The surface of 7,8-dihydroneopterin aldolase from Actinomycetes that the binder covered comprised a histidine-bearing helical segment, adjoining strand residues, and a loop rich in proline and other nonpolar side chains. The binder, an 86-residue minibinder, met it mainly with its first helix and second strand. All structures were computed, and every binding outcome was inferred from them rather than measured.

The target sequence was: MADRIELKGLVCYAHHGVLPHETKHGQAFTVDITCWVDFAEAAAGDDLTKTINYAELAQLAYDVAAGTPRQLIETVATEIADTAMERFMPLHAIEVTVHKPHAPIPLVFDDVAVVCRRNRKHRR

The starting binder sequence was: GVEIIEYNIIVDSPKELLEKMEELFEEIEEKYKKEGGYKIFETSFKTKLDKKGEPVHYLEIKLRNENGDIKIVIFKLRIRKKKKHQ

The predicted pose of the binder on its target:
Amino acid sequence: MADRIELKGLVCYAHHGVLPHETKHGQAFTVDITCWVDFAEAAAGDDLTKTINYAELAQLAYDVAAGTPRQLIETVATEIADTAMERFMPLHAIEVTVHKPHAPIPLVFDDVAVVCRRNRKHRR
Amino acid sequence: GVEIIEYNIIVDSPKELLEKMEELFEEIEEKYKKEGGYKIFETSFKTKLDKKGEPVHYLEIKLRNENGDIKIVIFKLRIRKKKKHQ
């Protein structure tokens, strides 16, 4: 069972969506990330270079989520997951959740979110 | 300072609600740009039930000017219930 690093509740203000007010004025989104990585060596040696730097992970996620507007939050979640898997080679797997609680849907609900998962098994 | 302004609006359908929202964004942006140089910096949209179990659609628009003054405009939108025709 692999260890994991969790980043929860990263807030960004961004312009994702398809409606005019969404693209022009934006809304708040939240990102959660789980990274499966074995950090036993890092812990044994107290060595930052042997784990995933969660400050770098947070900045990577923020740059994507608050960056180029996308129509779909699926695209945002996918870009975060793919970029993190490419940048952090020790990652075994990643799960990225993008929340859009202010989606302009006139129904009663708590949240709408998408979840993107990637793992290191090679088939590409 | 912070000023809070509330409006109640009735529309006839979910389609008209979404159309009204876009109109309100345009109206609020233009109005407060002229009346103090405000710009929209935060919006939110959420639907909740009132005490009678009826949906209320909240559109909140927050604006800020160069002096740091804040206006919060809250639209409470409701979809008109249809009456049976006679």

Under I40L, in the binder's second strand, the predicted affinity moved downward, and the starting design was retained. Leucine lay against target His25, as isoleucine had, and binder Thr47 gained a contact with target Val108. The contacts did not explain the decline, although the β-branched isoleucine may have suited the strand better.

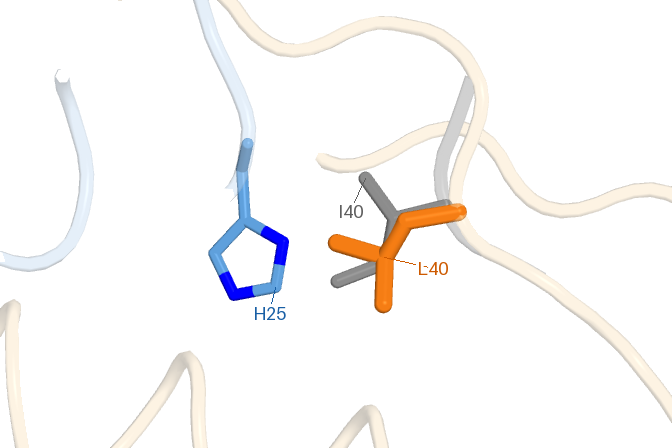
I40L beside target His25, with the old side chain in gray, the new one in orange and the target in blue. The close-ups each come from a single predicted structure, whose polar contacts are dashed; the description keeps to bonds found in a majority of the models.

The T47S variant was expected to bind far more tightly than the starting design, and it became the best design so far. In the second strand, threonine had rested against target Leu107, whereas serine met Val108; elsewhere, binder Glu29 lost its contact with target His25. Removing a methyl group plausibly let the strand settle more comfortably against the target loop.

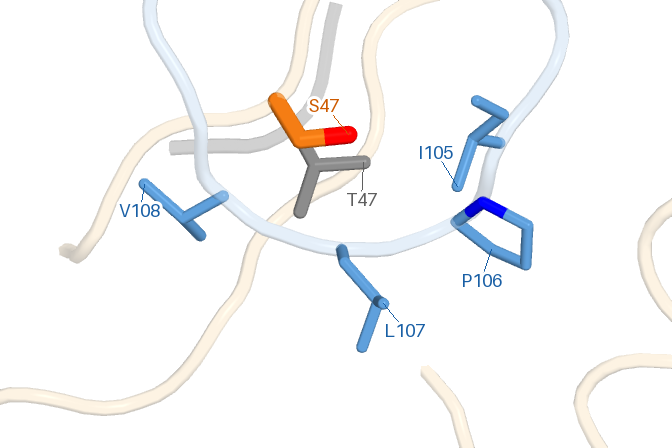
T47S with target Ile105, Pro106, Leu107 and Val108.

After F25M, the binder showed a loss in predicted affinity relative to the T47S design, so Phe25 was kept. Methionine still reached target His21 and His25 from the first helix, while binder Thr43 and Phe45 gained contacts with target His25 and Ile105, respectively. A flexible chain probably matched the histidine rings less well than a flat aromatic face.

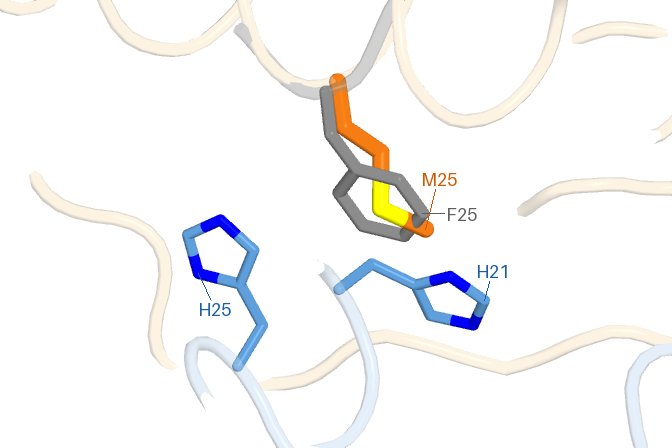
F25M with target His21 and His25.

Modelled affinity after H85N was essentially unchanged, and the replacement was not adopted. Neither residue made a lasting contact with the target from this loop near the binder's C-terminus.

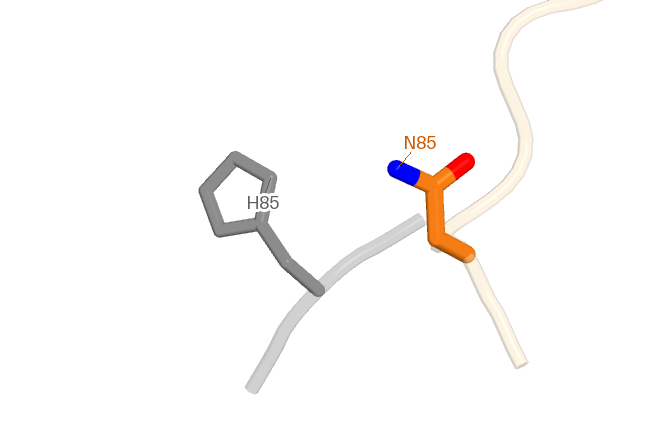
H85N, with the old binder laid onto the new pose and no target residue close enough to draw.

The predicted consequence of D12N was preserved binding, and Asp12 was retained. This binder loop position did not engage the target steadily with or without its charge. Binder Glu29 regained its contact with target His25, to no evident benefit.

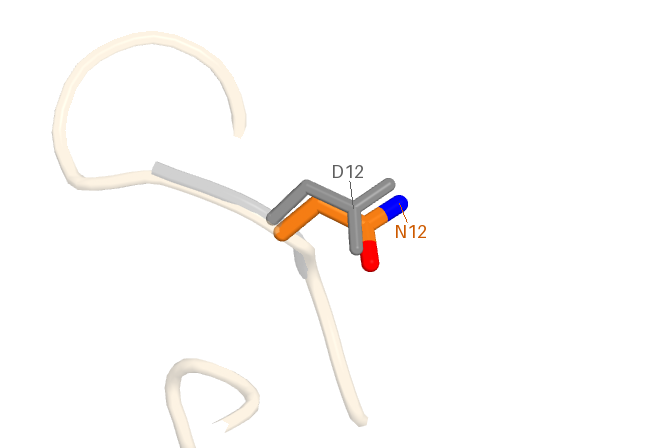
D12N, with no target residue near enough to show.

The I40R variant was predicted to be strongly detrimental and was discarded. Isoleucine had leaned on target His25, but with arginine the binder could not be placed reliably, so no new contacts could be described. A long, charged side chain may have been hard to accommodate where a compact nonpolar one had sat, particularly near target Lys24.

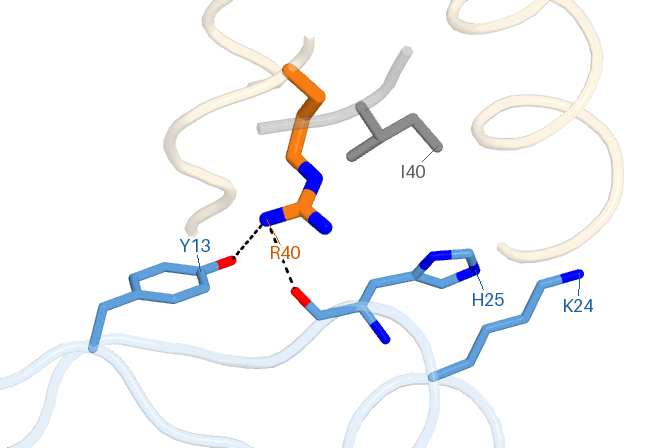
I40R with target Tyr13, Lys24 and His25.

Under L49R, the computed affinity moved upward, and the replacement joined T47S in the best design so far. Both leucine and arginine contacted target Val108 from the second strand, so the contacts alone did not account for the gain. Arginine's aliphatic stem could have preserved the nonpolar contact while its charged tip faced solvent.

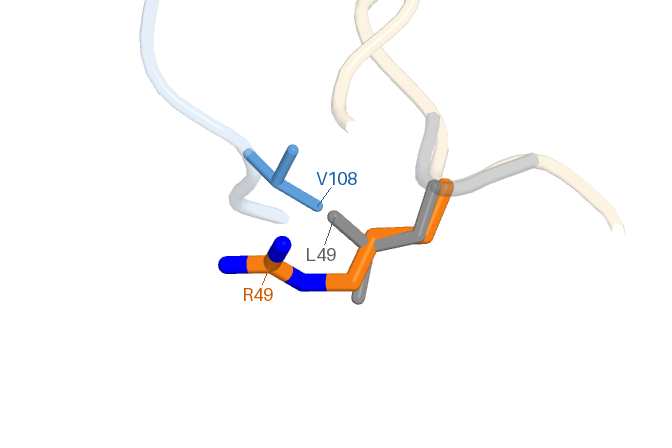
L49R beside target Val108.

The I9V variant was expected to bind about as tightly as the best design so far, and it was not carried forward. This position in the binder's first strand had no persistent contact with the target, and shortening its side chain by one carbon appeared to be tolerated.

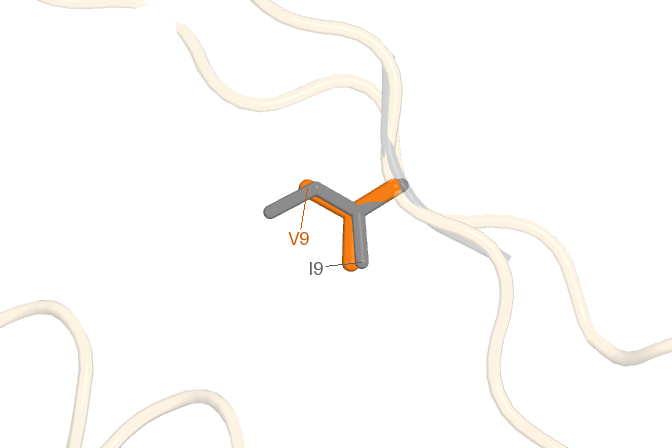
I9V, with no target residue within drawing distance.

After E19K, the binder showed parity in predicted affinity with the best design so far, which stayed as it was. Although it belonged to the helix that met the target, this residue made no stable contact in either form, which probably explained its indifference to charge reversal.

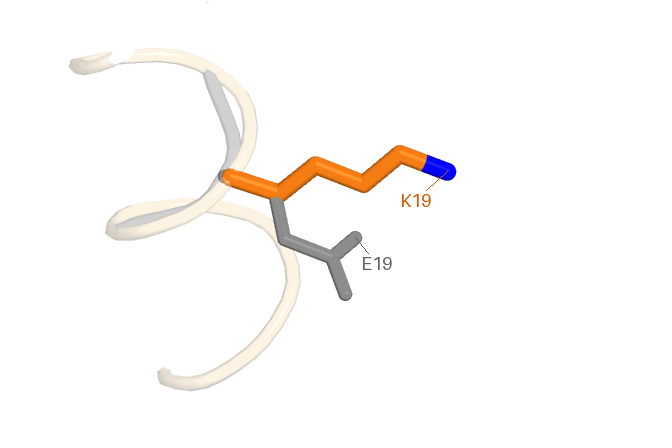
E19K, with no target residue close enough to appear.

Predicted affinity after F45H was sharply reduced, and Phe45 was kept in the second strand. Phenylalanine had made a backbone hydrogen bond to target His102 and lain against Pro104 and Pro106. Histidine kept that bond and the Pro104 contact and added a hydrogen bond to the backbone of target Ala103, but no longer reached Pro106. Binder Lys46 also lost its bond to the backbone of target Asp110. New contacts with the loop from binder Pro14, Ser47 and His57 did not compensate, suggesting that the prolines favored a larger, nonpolar ring.

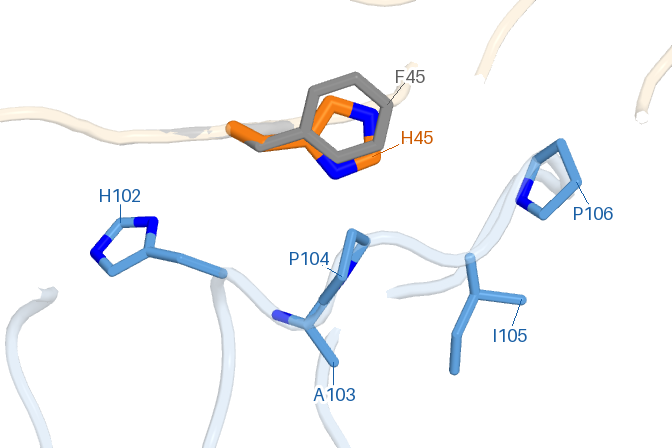
F45H with the target loop from His102 to Pro106.

The modelled consequence of P14G, in the first helix, was preserved binding, and the replacement was set aside. Proline and glycine alike only grazed target Pro106. Binder Phe45 lost its contact with Pro106 here too, so that loss alone was unlikely to explain the effect of F45H.

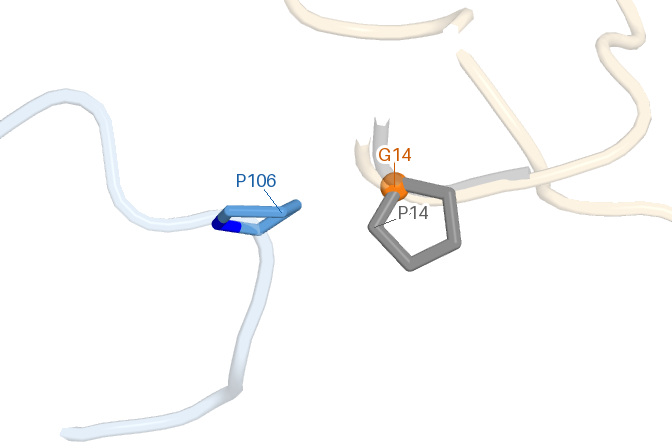
P14G beside target Pro106.

For the E22D variant the computed verdict was detrimental, and binder Glu22 was retained. From the first helix, glutamate had touched target Pro20 and His21 and hydrogen-bonded to both the backbone and the side chain of His21. Aspartate kept only the Pro20 contact and the side-chain bond, although binder Lys46 gained a bond to the backbone of target Phe109. With the charge conserved, shorter reach was the likely cause.

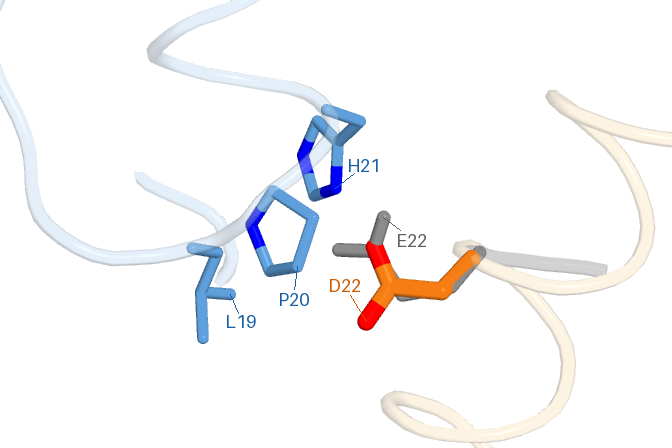
E22D with target Leu19, Pro20 and His21.

Under F25N, the predicted affinity fell, and the design was dropped. Asparagine still contacted target His21 and His25, while binder Lys46 left target His102 and gained a hydrogen bond to the backbone of target Phe109. As with methionine, touching the same histidines seemed no substitute for covering them with a broad ring.

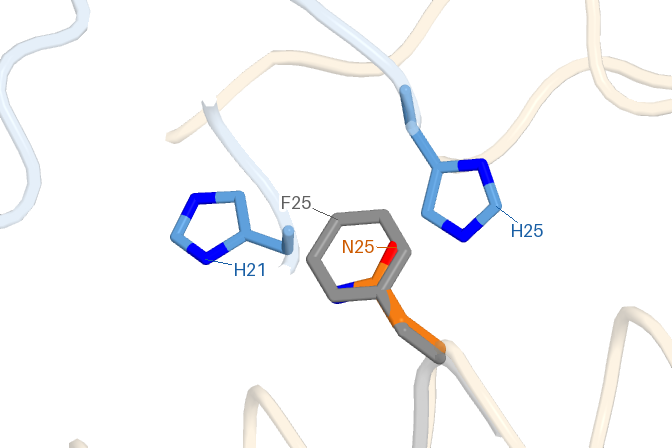
F25N with target His21 and His25.

The E60T variant was expected to bind about as well as the best design so far, and Glu60 stayed. Neither side chain engaged the target consistently from the third strand. Binder Lys46 again lost its contact with target His102, this time without apparent cost.

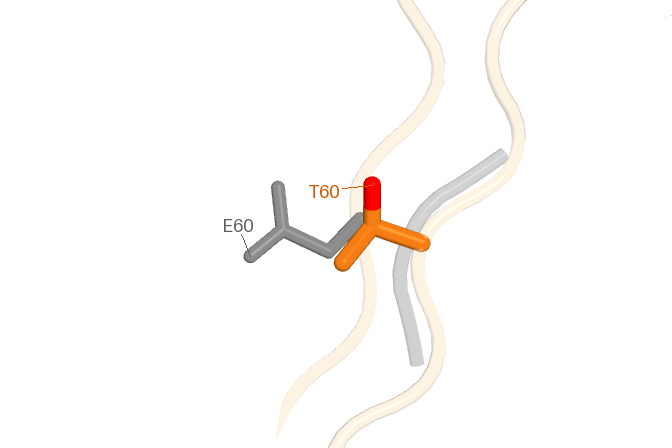
E60T, with no target residue near enough to draw.

After F25S, the binder showed a large loss in modelled affinity, and Phe25 again remained. Serine hydrogen-bonded to target His21 and touched His25, and binder Met21 and Thr43 also came into contact with that same His21. However, binder Glu22 lost its bond to the His21 side chain, and binder Leu18 and Ile40 parted from target Pro104 and His25, respectively. So small a residue appeared to leave a gap around which the interface rearranged.

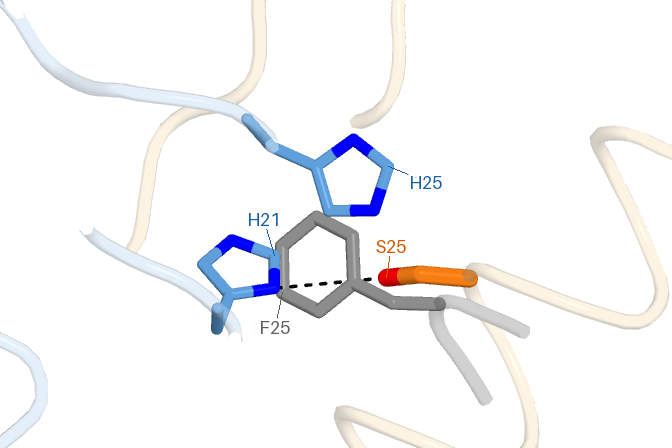
F25S with target His21 and His25.

Computed affinity after T43Y was reduced, and the replacement was rejected. In the second strand, threonine had made a backbone hydrogen bond to target Tyr13 and bonded to the backbone of Gly26. Tyrosine kept the latter, pressed against target His21, His25, Gly26 and Gln27, and hydrogen-bonded to His21 and Gln27, but the Tyr13 bond disappeared. Its bulk may have disturbed a backbone pairing worth more than the added contacts.

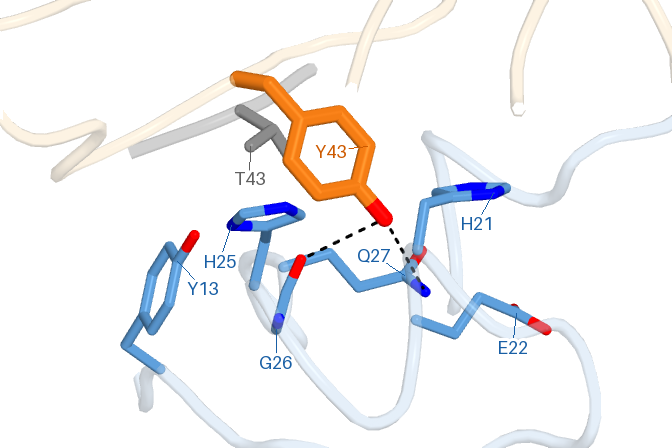
T43Y with target residues including Tyr13, His21, His25, Gly26 and Gln27.

The predicted consequence of I40T was greatly weakened binding, so Ile40 was kept. Threonine still met target His25, and binder Lys46 exchanged its contact with target His102 for a bond to the backbone of target Phe109. These shifts hardly explained so large a decline. Since threonine retained β-branching and leucine retained nonpolar character, the position seemed to need both, with nonpolar character mattering more.

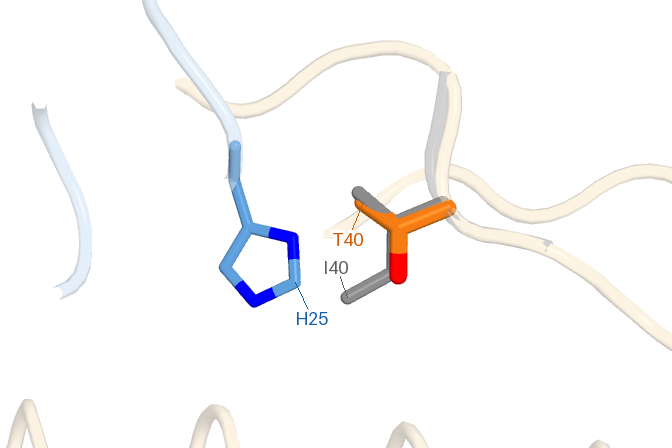
I40T beside target His25.

For the S47W variant the predicted verdict was strongly detrimental, and Ser47 was retained. Tryptophan kept the contact with target Val108 and hydrogen-bonded to the backbone of Phe109, while binder Pro14 and His57 gained contacts with the loop. In exchange, binder Phe45 lost target Pro106, binder Arg49 lost target Val108, and binder Lys46 lost its bond to the backbone of target Asp110. Together with T47S, this suggested that a small residue here let the strand sit best against the loop.

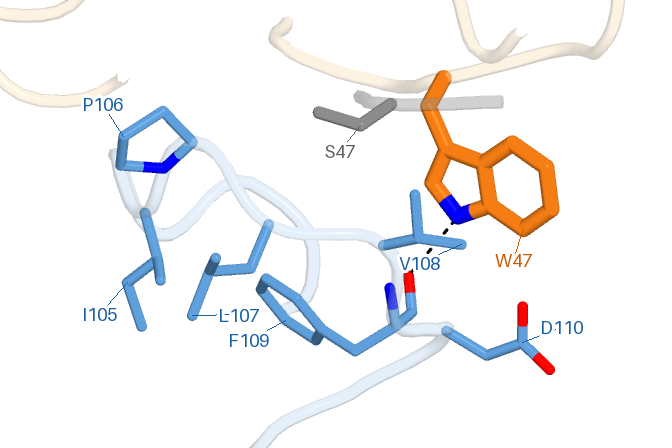
S47W with the target loop from Ile105 to Asp110.

The best design overall carried T47S and L49R. It was predicted to bind far better than the starting design, and its interface was modelled with confidence.

Its sequence was: GVEIIEYNIIVDSPKELLEKMEELFEEIEEKYKKEGGYKIFETSFKSKRDKKGEPVHYLEIKLRNENGDIKIVIFKLRIRKKKKHQ

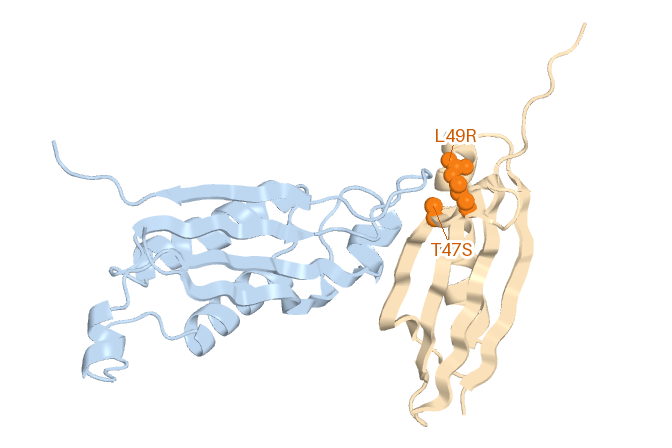
The final complex, with the target in pale blue, the binder in pale orange and the side chains that differ from the start as orange spheres.

Around target His21 and His25, the predictions favored a binder with an aromatic ring at position 25, a nonpolar β-branched residue at 40, and the full reach of glutamate at 22. Along the second strand they favored threonine at 43, with its backbone bond to target Tyr13, phenylalanine at 45 against the target's prolines, and a small serine at 47 and an arginine at 49 beside target Val108. Other contacts, including those of binder Leu17 and Leu18 with the loop prolines and the salt bridge from binder Glu29 to target Lys24, were not tested by replacement. The predictions argued against bulk at binder positions 43 and 47, polar replacements at 25, 40 and 45, and a shorter acid at 22, even where new hydrogen bonds formed, while replacements with little or no target contact made no appreciable difference.